# Reading a nanobody interface with EPS8L2

The target was human epidermal growth factor receptor kinase substrate 8-like protein 2 (EPS8L2).

Target sequence: MHETSQYHVQHLATFIMDKSEAITSVDDAIRKLVQLSSKEKIWTQEMLLQVNDQSLRLLDIESQEELEDFPLPTVQRSQTVLNQLRYPSVLLLVCQDSEQSKPDVHFFHCDEVEAELVHEDIESALADCRLGKKMRPQTLKGHQEKIRQRQSILPPP

Starting nanobody, numbered sequentially along the chain: EVQLVESGGGLVQPGGSLRLSCAASGFVFKNYAMSWVRQAPGKGLEWVATISQSGGATDYVDSVQGRFTISRDNAKKSLYLQMNSLRAEDTAVYYCAREKYHFVGWFLRFANRGQGTLVTVSS

Modelled complex:
């Protein structure tokens, strides 16, 4: 049984994992993040990352407005990225729900608690979810109402 | 409750200028990147410009680069779009949008937006 944990993080970037963006692996996404960082094009945003037995939640740090809710079954991958950027401790998450044709990769700097510890907490929650299996209908309904079809506005490269 | 109220639209001749404003309330404005998006008649939404939380970084769709300027005043909780050298293809409803977090590739996912302000560029 996983209790709720909460971490202060800085969101660095989110990418679509798609060939049109030249991102077909997490390594591609890491390289693009490094490129953006070297050009000073990272727009950091303070957030709270909550890990509970049903989902990963992103909250606004001041208002605690929920910015995102990722049910654990939609989390495909959690991984650390250490010392490859001016940010020494980075966590990435690959998420895809049933309405997305391509996954998203999200990057966070973990300055309060190192990314490896946050990653281990997430992996523990994922393992417990797989063993427990059942996702309550109320949680799934709430998640689907919060997820809207992405409005794709893609200017030419 | 997040509220975004756009203003400043109107009818203008080609080559003219307009300045759009957006008044924000119900959230800590300075903590969010902000965008302008537009919807031409019969078309989907098109991203126009984005400005970082501090205003230190901006980005524009190629078709408006050099003609439009996004700016913000965090003390007044206001977002602006200065539109110069307007063309008929700039005719659209313009929306102010709050990004929940920055999605590279100009996707507006889970963004709050206002009701829009109509800009018509016509002879």
């Amino acid at each position: 049984m996983h209790e709720t944990s909460q971490y202060h993080v800085q969101h660095l970037a989110t990418f679509i994992m798609d060939k049109s963006e030249a991102i077909t692996s997490v390594d591609d996404a890491i390289r693009k993040l490094v490129q953006l960082s070297s050009k000073e094009k990272i727009w950091t945003q303070e957030m709270l990352l909550q890990v509970n037995d049903q989902s990963l939640r992103l909250l606004d740090i001041e208002s605690q407005e929920e910015l995102e809710d990722f049910p654990l079954p939609t989390v495909q991958r959690s991984q650390t990225v250490l010392n490859q950027l001016r940010y020494p401790s980075v966590l990435l998450l690959v998420c895809q729900d049933s309405e997305q044709s391509k996954p998203d990769v999200h990057f966070f700097h973990c300055d309060e608690v190192e990314a490896e510890l946050v990653h281990e907490d997430i992996e523990s929650a994922l393992a417990d979810c797989r063993l427990g299996k059942k996702m309550r209908p109320q949680t799934l309904k709430g998640h689907q109402e919060k997820i809207r079809q992405r409005q794709s506005i893609l200017p030419p490269p | 409750e997040v509220q975004l109220v756009e203003s400043g639209g109107g009818l203008v001749q080609p080559g003219g200028s307009l300045r759009l404003s957006c008044a924000a309330s119900g959230f800590v404005f300075k903590n969010y990147a902000m965008s302008w998006v537009r919807q031409a008649p019969g078309k989907g939404l098109e991203w126009v410009a984005t400005i970082s939380q501090s205003g230190g970084a901006t980005d524009y769709v190629d078709s408006v680069q050099g003609r439009f300027t996004i700016s913000r005043d965090n003390a007044k909780k206001s977002l602006y779009l200065q539109m110069n050298s307007l063309r008929a293809e700039d005719t659209a409803v313009y929306y102010c949008a709050r990004e929940k977090y920055h999605f590279v590739g100009w996707f507006l996912r889970f963004a709050n937006r206002g009701q829009g302000t109509l800009v018509t560029v016509s002879s």

Every structure and binding effect described here was computed, not measured.

## Contacts with target Glu62, Asp104 and Trp43

The first variant combined Val28Ser and Phe103Met. In the starting design, the initial reference, binder Val28 in CDR1 grazed target Glu62, while Phe103 in CDR3 lay against target Thr14, Phe15, Ile16 and Asp104. Predicted binding was essentially unchanged, and the reference stayed. In a shifted pose, Ser28 hydrogen-bonded to target Glu62 and Met103 exchanged target Phe15 for Gln149, but binder His102 lost its backbone bond to target Thr14. Gains and losses may have cancelled.

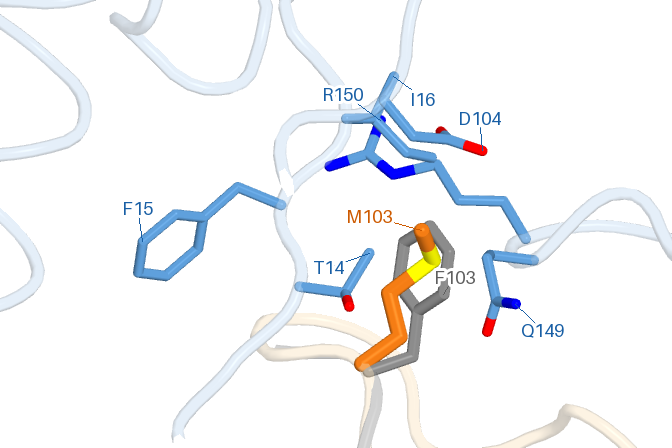
Phe103Met beside target Thr14, Phe15, Ile16 and Asp104, with the old side chain gray, the new one orange and target residues blue. These views use one predicted model apiece and draw its polar contacts as dashes; the text follows the consensus of the predictions, so the two can differ.

The next variant paired Val28Tyr, beside target Glu62, with Ala57Arg, where the CDR2 alanine had rested on target Trp43. Against the reference, the predicted outcome was a large loss. No reliable pose emerged. Both changes added bulk, so crowding was possible at either site.

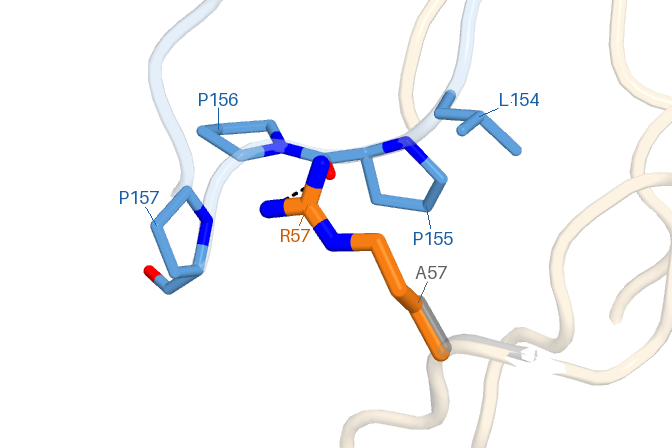
Ala57Arg with target Leu154 and Pro155 to Pro157, the old binder overlaid on the new pose.

Val28Thr and Phe103Tyr again replaced the valine near target Glu62 and the phenylalanine against target Asp104. With both in place, the binder was predicted to outperform the reference, and it became the new one. Thr28 still only brushed Glu62. Tyr103 kept target Thr14, gave up Phe15 and Ile16, and added a hydrogen bond to Asp104. A ring bearing a hydroxyl plausibly suited this site, since it can pack and also donate to a carboxylate, although neither change was tested alone.

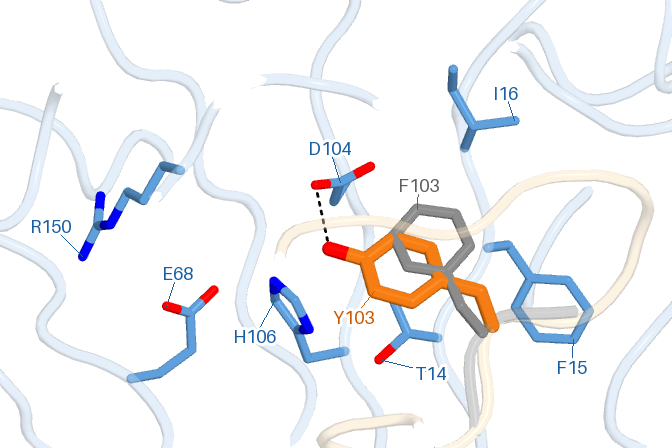
Phe103Tyr among target Thr14, Phe15, Ile16 and Asp104.

Ser52Met replaced a CDR2 serine lying against target Trp43, while Tyr103Phe removed the hydroxyl bonded to target Asp104. As a consequence, predicted binding worsened sharply. The binder could not be placed with confidence. Phe103 had been compatible with the starting pose, which cast suspicion on the longer side chain at 52 without isolating it.

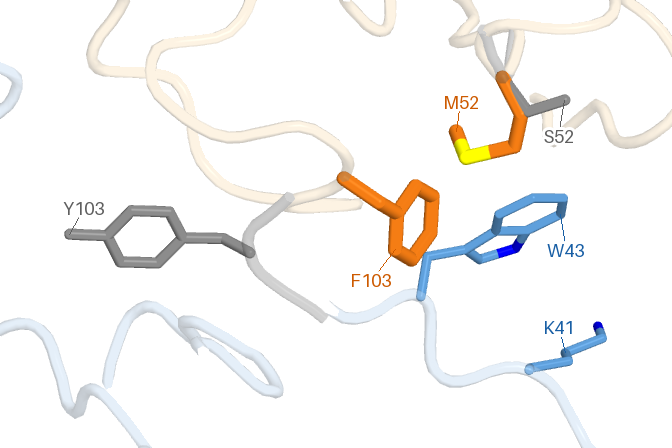
Tyr103Phe and Ser52Met with target Lys41 and Trp43, the old binder overlaid on the new pose.

## CDR3 along the target's strands

Tyr103Phe was then paired with Val104Ala. Binder Tyr103 had bonded to target Asp104, and binder Val104 had paired its backbone with target Thr14 while touching Phe15 and Leu36. The modelled interface was plausibly far less stable, and no dependable pose was found. Alanine can make the same backbone bond, so lost hydrophobic packing, perhaps compounded by the missing hydroxyl, was a reasonable inference.

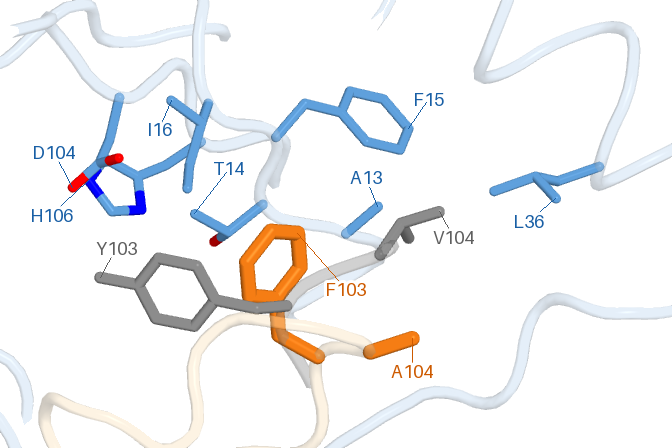
Tyr103Phe and Val104Ala near target Thr14, Phe15, Leu36 and Asp104.

Ala111Ser changed a CDR3 residue that had no consistent contact with the target. The predicted change in binding was a large increase, and this variant became the reference. The pose shifted, Ser111 lightly touched target Gln144, and binder Phe110 came against target Ile147. The serine may have altered how the loop sat, but such modest contacts did not explain the size of the gain.

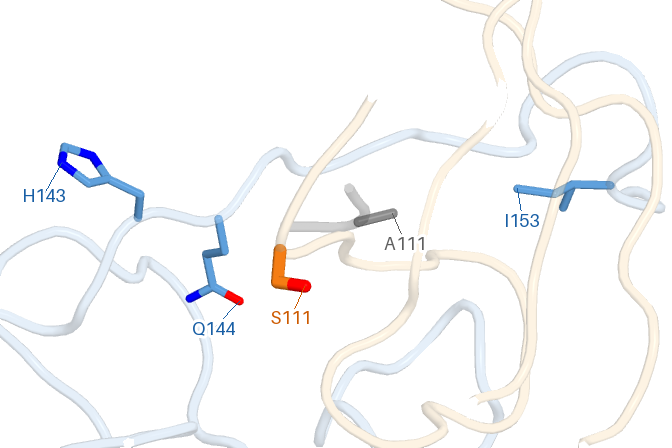
Ala111Ser with target His143, Gln144 and Ile153.

Lys100Asp and Tyr103Thr came together. Binder Lys100 had made a backbone hydrogen bond to target Gln45, touched Leu67 and formed a salt bridge with Glu68; binder Tyr103 now met target Thr14, Ile16 and Asp104. The computed outcome was a heavy loss relative to the reference, with no trustworthy pose. Aspartate might have repelled target Glu68, and threonine lacked the ring's reach, so either could have contributed.

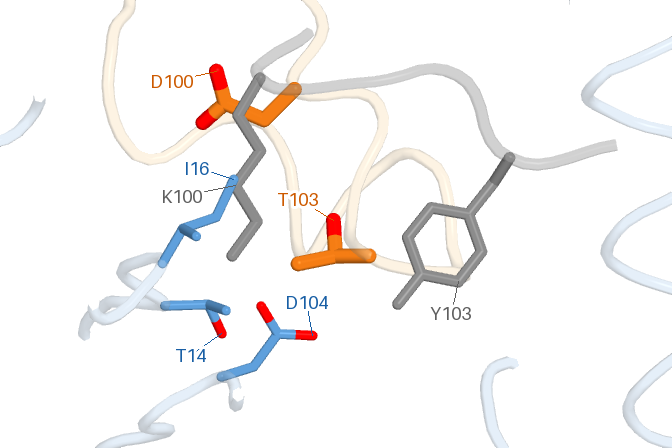
Tyr103Thr and Lys100Asp with target Thr14, Ile16 and Asp104, the old binder overlaid on the new pose.

## The Trp43 patch and the flank of CDR3

Ser52Tyr alone replaced the serine against target Trp43. With it, the binder was predicted to underperform the reference by a wide margin. Tyr52 reached target Lys41 as well as Trp43, but the pose moved: binder Gln53 lost its hydrogen bond to the target Thr44 backbone, and binder Tyr32 left target Leu67. The ring probably needed more room than the site offered.

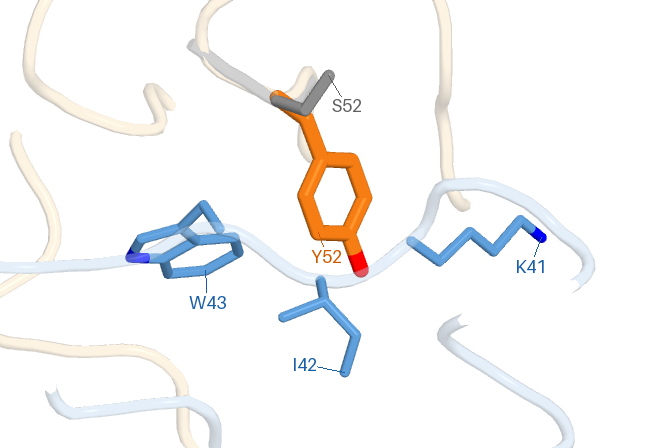
Ser52Tyr with target Lys41, Ile42 and Trp43, the old binder overlaid on the new pose.

Ala57Thr, also at target Trp43, accompanied Trp106Ile. Binder Trp106 had hydrogen-bonded to target Glu21 and leaned on Ile153. Predicted binding held about level, and neither change was kept. Thr57 stayed on Trp43, while Ile106 met target Leu154. In the shifted pose, new hydrogen bonds from binder Thr28 to target Asp60 may have helped offset those lost at target Glu21 and Glu68.

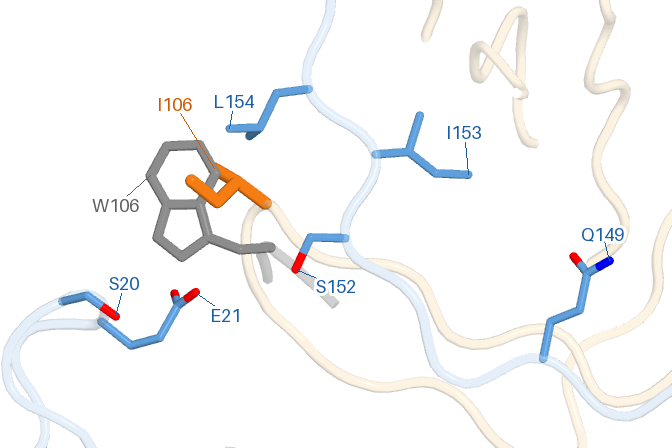
Trp106Ile near target Glu21, Ile153 and Leu154.

Ala57Ser revisited the alanine on target Trp43, this time with Arg109Tyr. Binder Arg109 had formed a salt bridge with target Asp104 but also lay near the positive Lys146. The modelled interface was plausibly more stable, and the variant became the reference. Ser57 still touched Trp43, and Tyr109 hydrogen-bonded to target Glu68. Binder Lys100 traded its Glu68 salt bridge for a bond to the target Leu67 backbone. A neutral donor at 109 may have relieved repulsion, though the serine's share could not be separated.

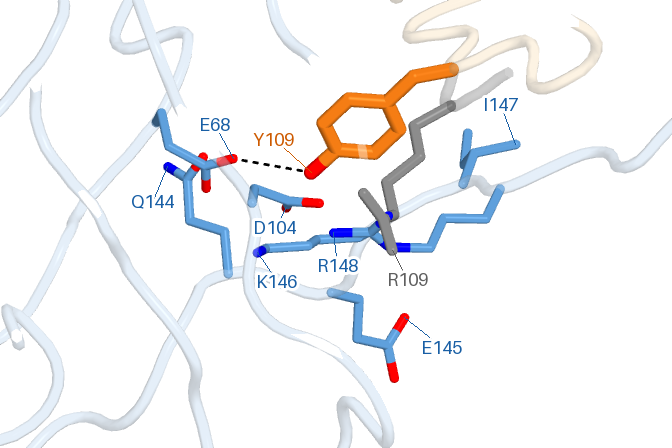
Arg109Tyr with target Glu68, Asp104 and Lys146.

## Around target Thr14, Trp43 and Glu68

His102Ser replaced a CDR3 histidine whose backbone paired with target Thr14 and which also lay against Trp43. The predicted change in binding was a large decrease, and the pose was uncertain. Since serine retains the backbone groups, the histidine ring probably mattered, through packing or by supporting the loop's shape.

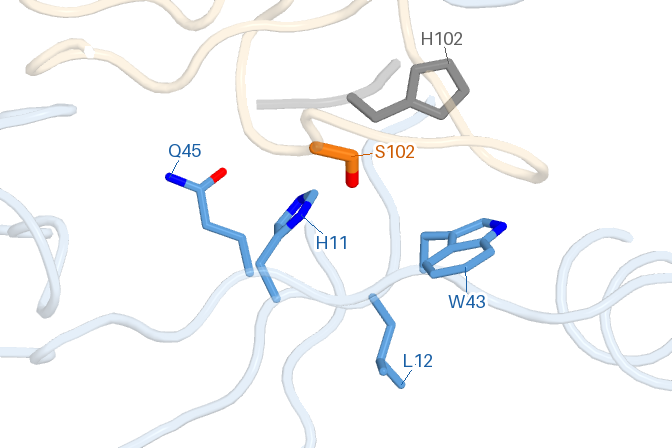
His102Ser beside target His11, Leu12, Trp43 and Gln45.

Gln53Tyr was combined with Tyr103His. Binder Gln53 had touched target Trp43 and bonded to the Thr44 backbone, while binder Tyr103 had bonded to target Asp104. Compared with the reference, the predicted outcome was a steep loss. No credible pose showed why. Tyrosine may have fitted poorly at 53, or histidine may have failed to replace the contacts at 103.

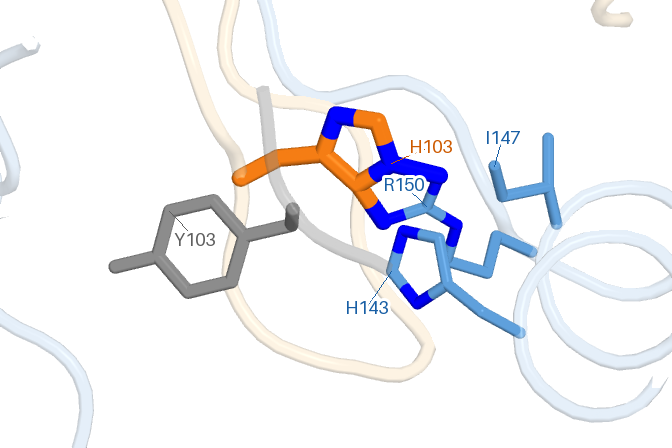
Tyr103His with target His143, Ile147 and Arg150, the old binder overlaid on the new pose.

Ser52Met returned alongside Phe110Lys. Binder Ser52 had rested on target Trp43, and binder Phe110 had skimmed target Ile147 and Gln149. With these changes, the binder was predicted to fall far short of the reference. It adopted a different pose, with Met52 on Trp43 and Lys110 forming a salt bridge with target Glu68 near the positive Arg150. Bulk at 52 or charge at 110 could have disturbed the original arrangement.

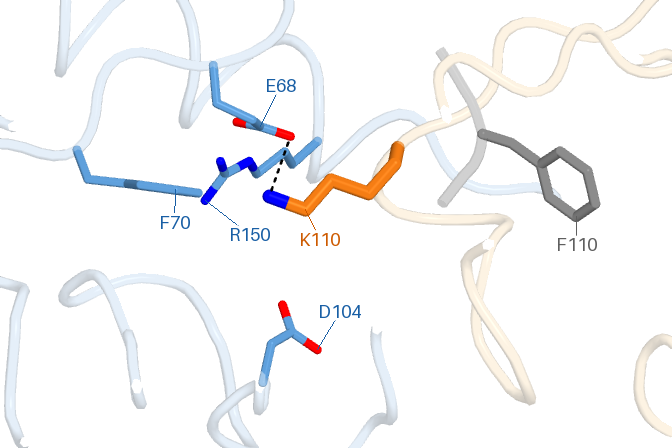
Phe110Lys with target Glu68, Phe70, Asp104 and Arg150, the old binder overlaid on the new pose.

Ser57Ala, at target Trp43, was joined by Tyr101His. Binder Tyr101 had nestled among target His11, Thr14, Met47, Glu68 and His106, hydrogen-bonding to Glu68. Predicted binding worsened greatly, and no reliable pose remained. Earlier references had carried Ala57, making the loss of the well-surrounded tyrosine the likelier, though unproven, cause.

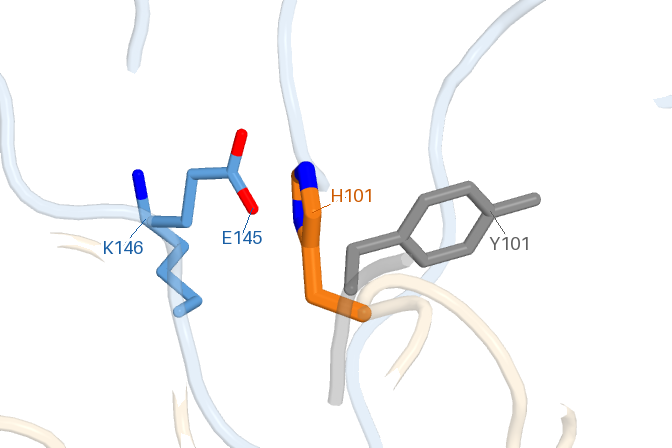
Tyr101His with target Glu145 and Lys146, the old binder overlaid on the new pose.

## The whole interface

The best design carried Val28Thr, Ala57Ser, Phe103Tyr, Arg109Tyr and Ala111Ser. Its predicted binding was far better than that of the starting design, and its interface was modelled with confidence.

Final sequence: EVQLVESGGGLVQPGGSLRLSCAASGFTFKNYAMSWVRQAPGKGLEWVATISQSGGSTDYVDSVQGRFTISRDNAKKSLYLQMNSLRAEDTAVYYCAREKYHYVGWFLYFSNRGQGTLVTVSS

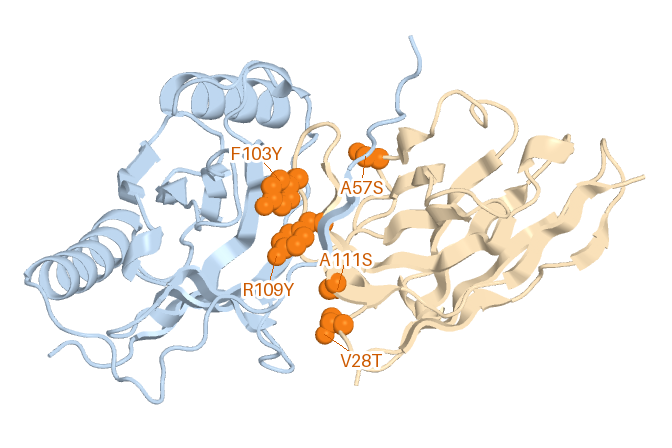
The final complex, with the target pale blue, the binder pale orange and side chains differing from the start as orange spheres.

The predictions favored a CDR3 whose His102 and Val104 backbones paired with target Thr14. Around that pairing they favored tyrosine at binder 101 and 103, bonded to target Glu68 and Asp104 respectively, the histidine ring at 102, and a hydrophobic valine at 104 against target Phe15 and Leu36. Serine was preferred to alanine at binder 111, and neutral Tyr109 was favored in company with Ser57.

At target Trp43, the predictions favored small side chains at binder 52 and 57, with binder Gln53 bonded to the target Thr44 backbone. Binder 28 accepted small residues, and 106 tolerated isoleucine in one pairing. The clearest things to avoid were bulk at 52 and loss of the ring at 102. Paired changes also argued, less directly, against large residues at 28 and 57, tyrosine at 53, an acid at 100, histidine at 101, histidine or threonine at 103, alanine at 104 and lysine at 110.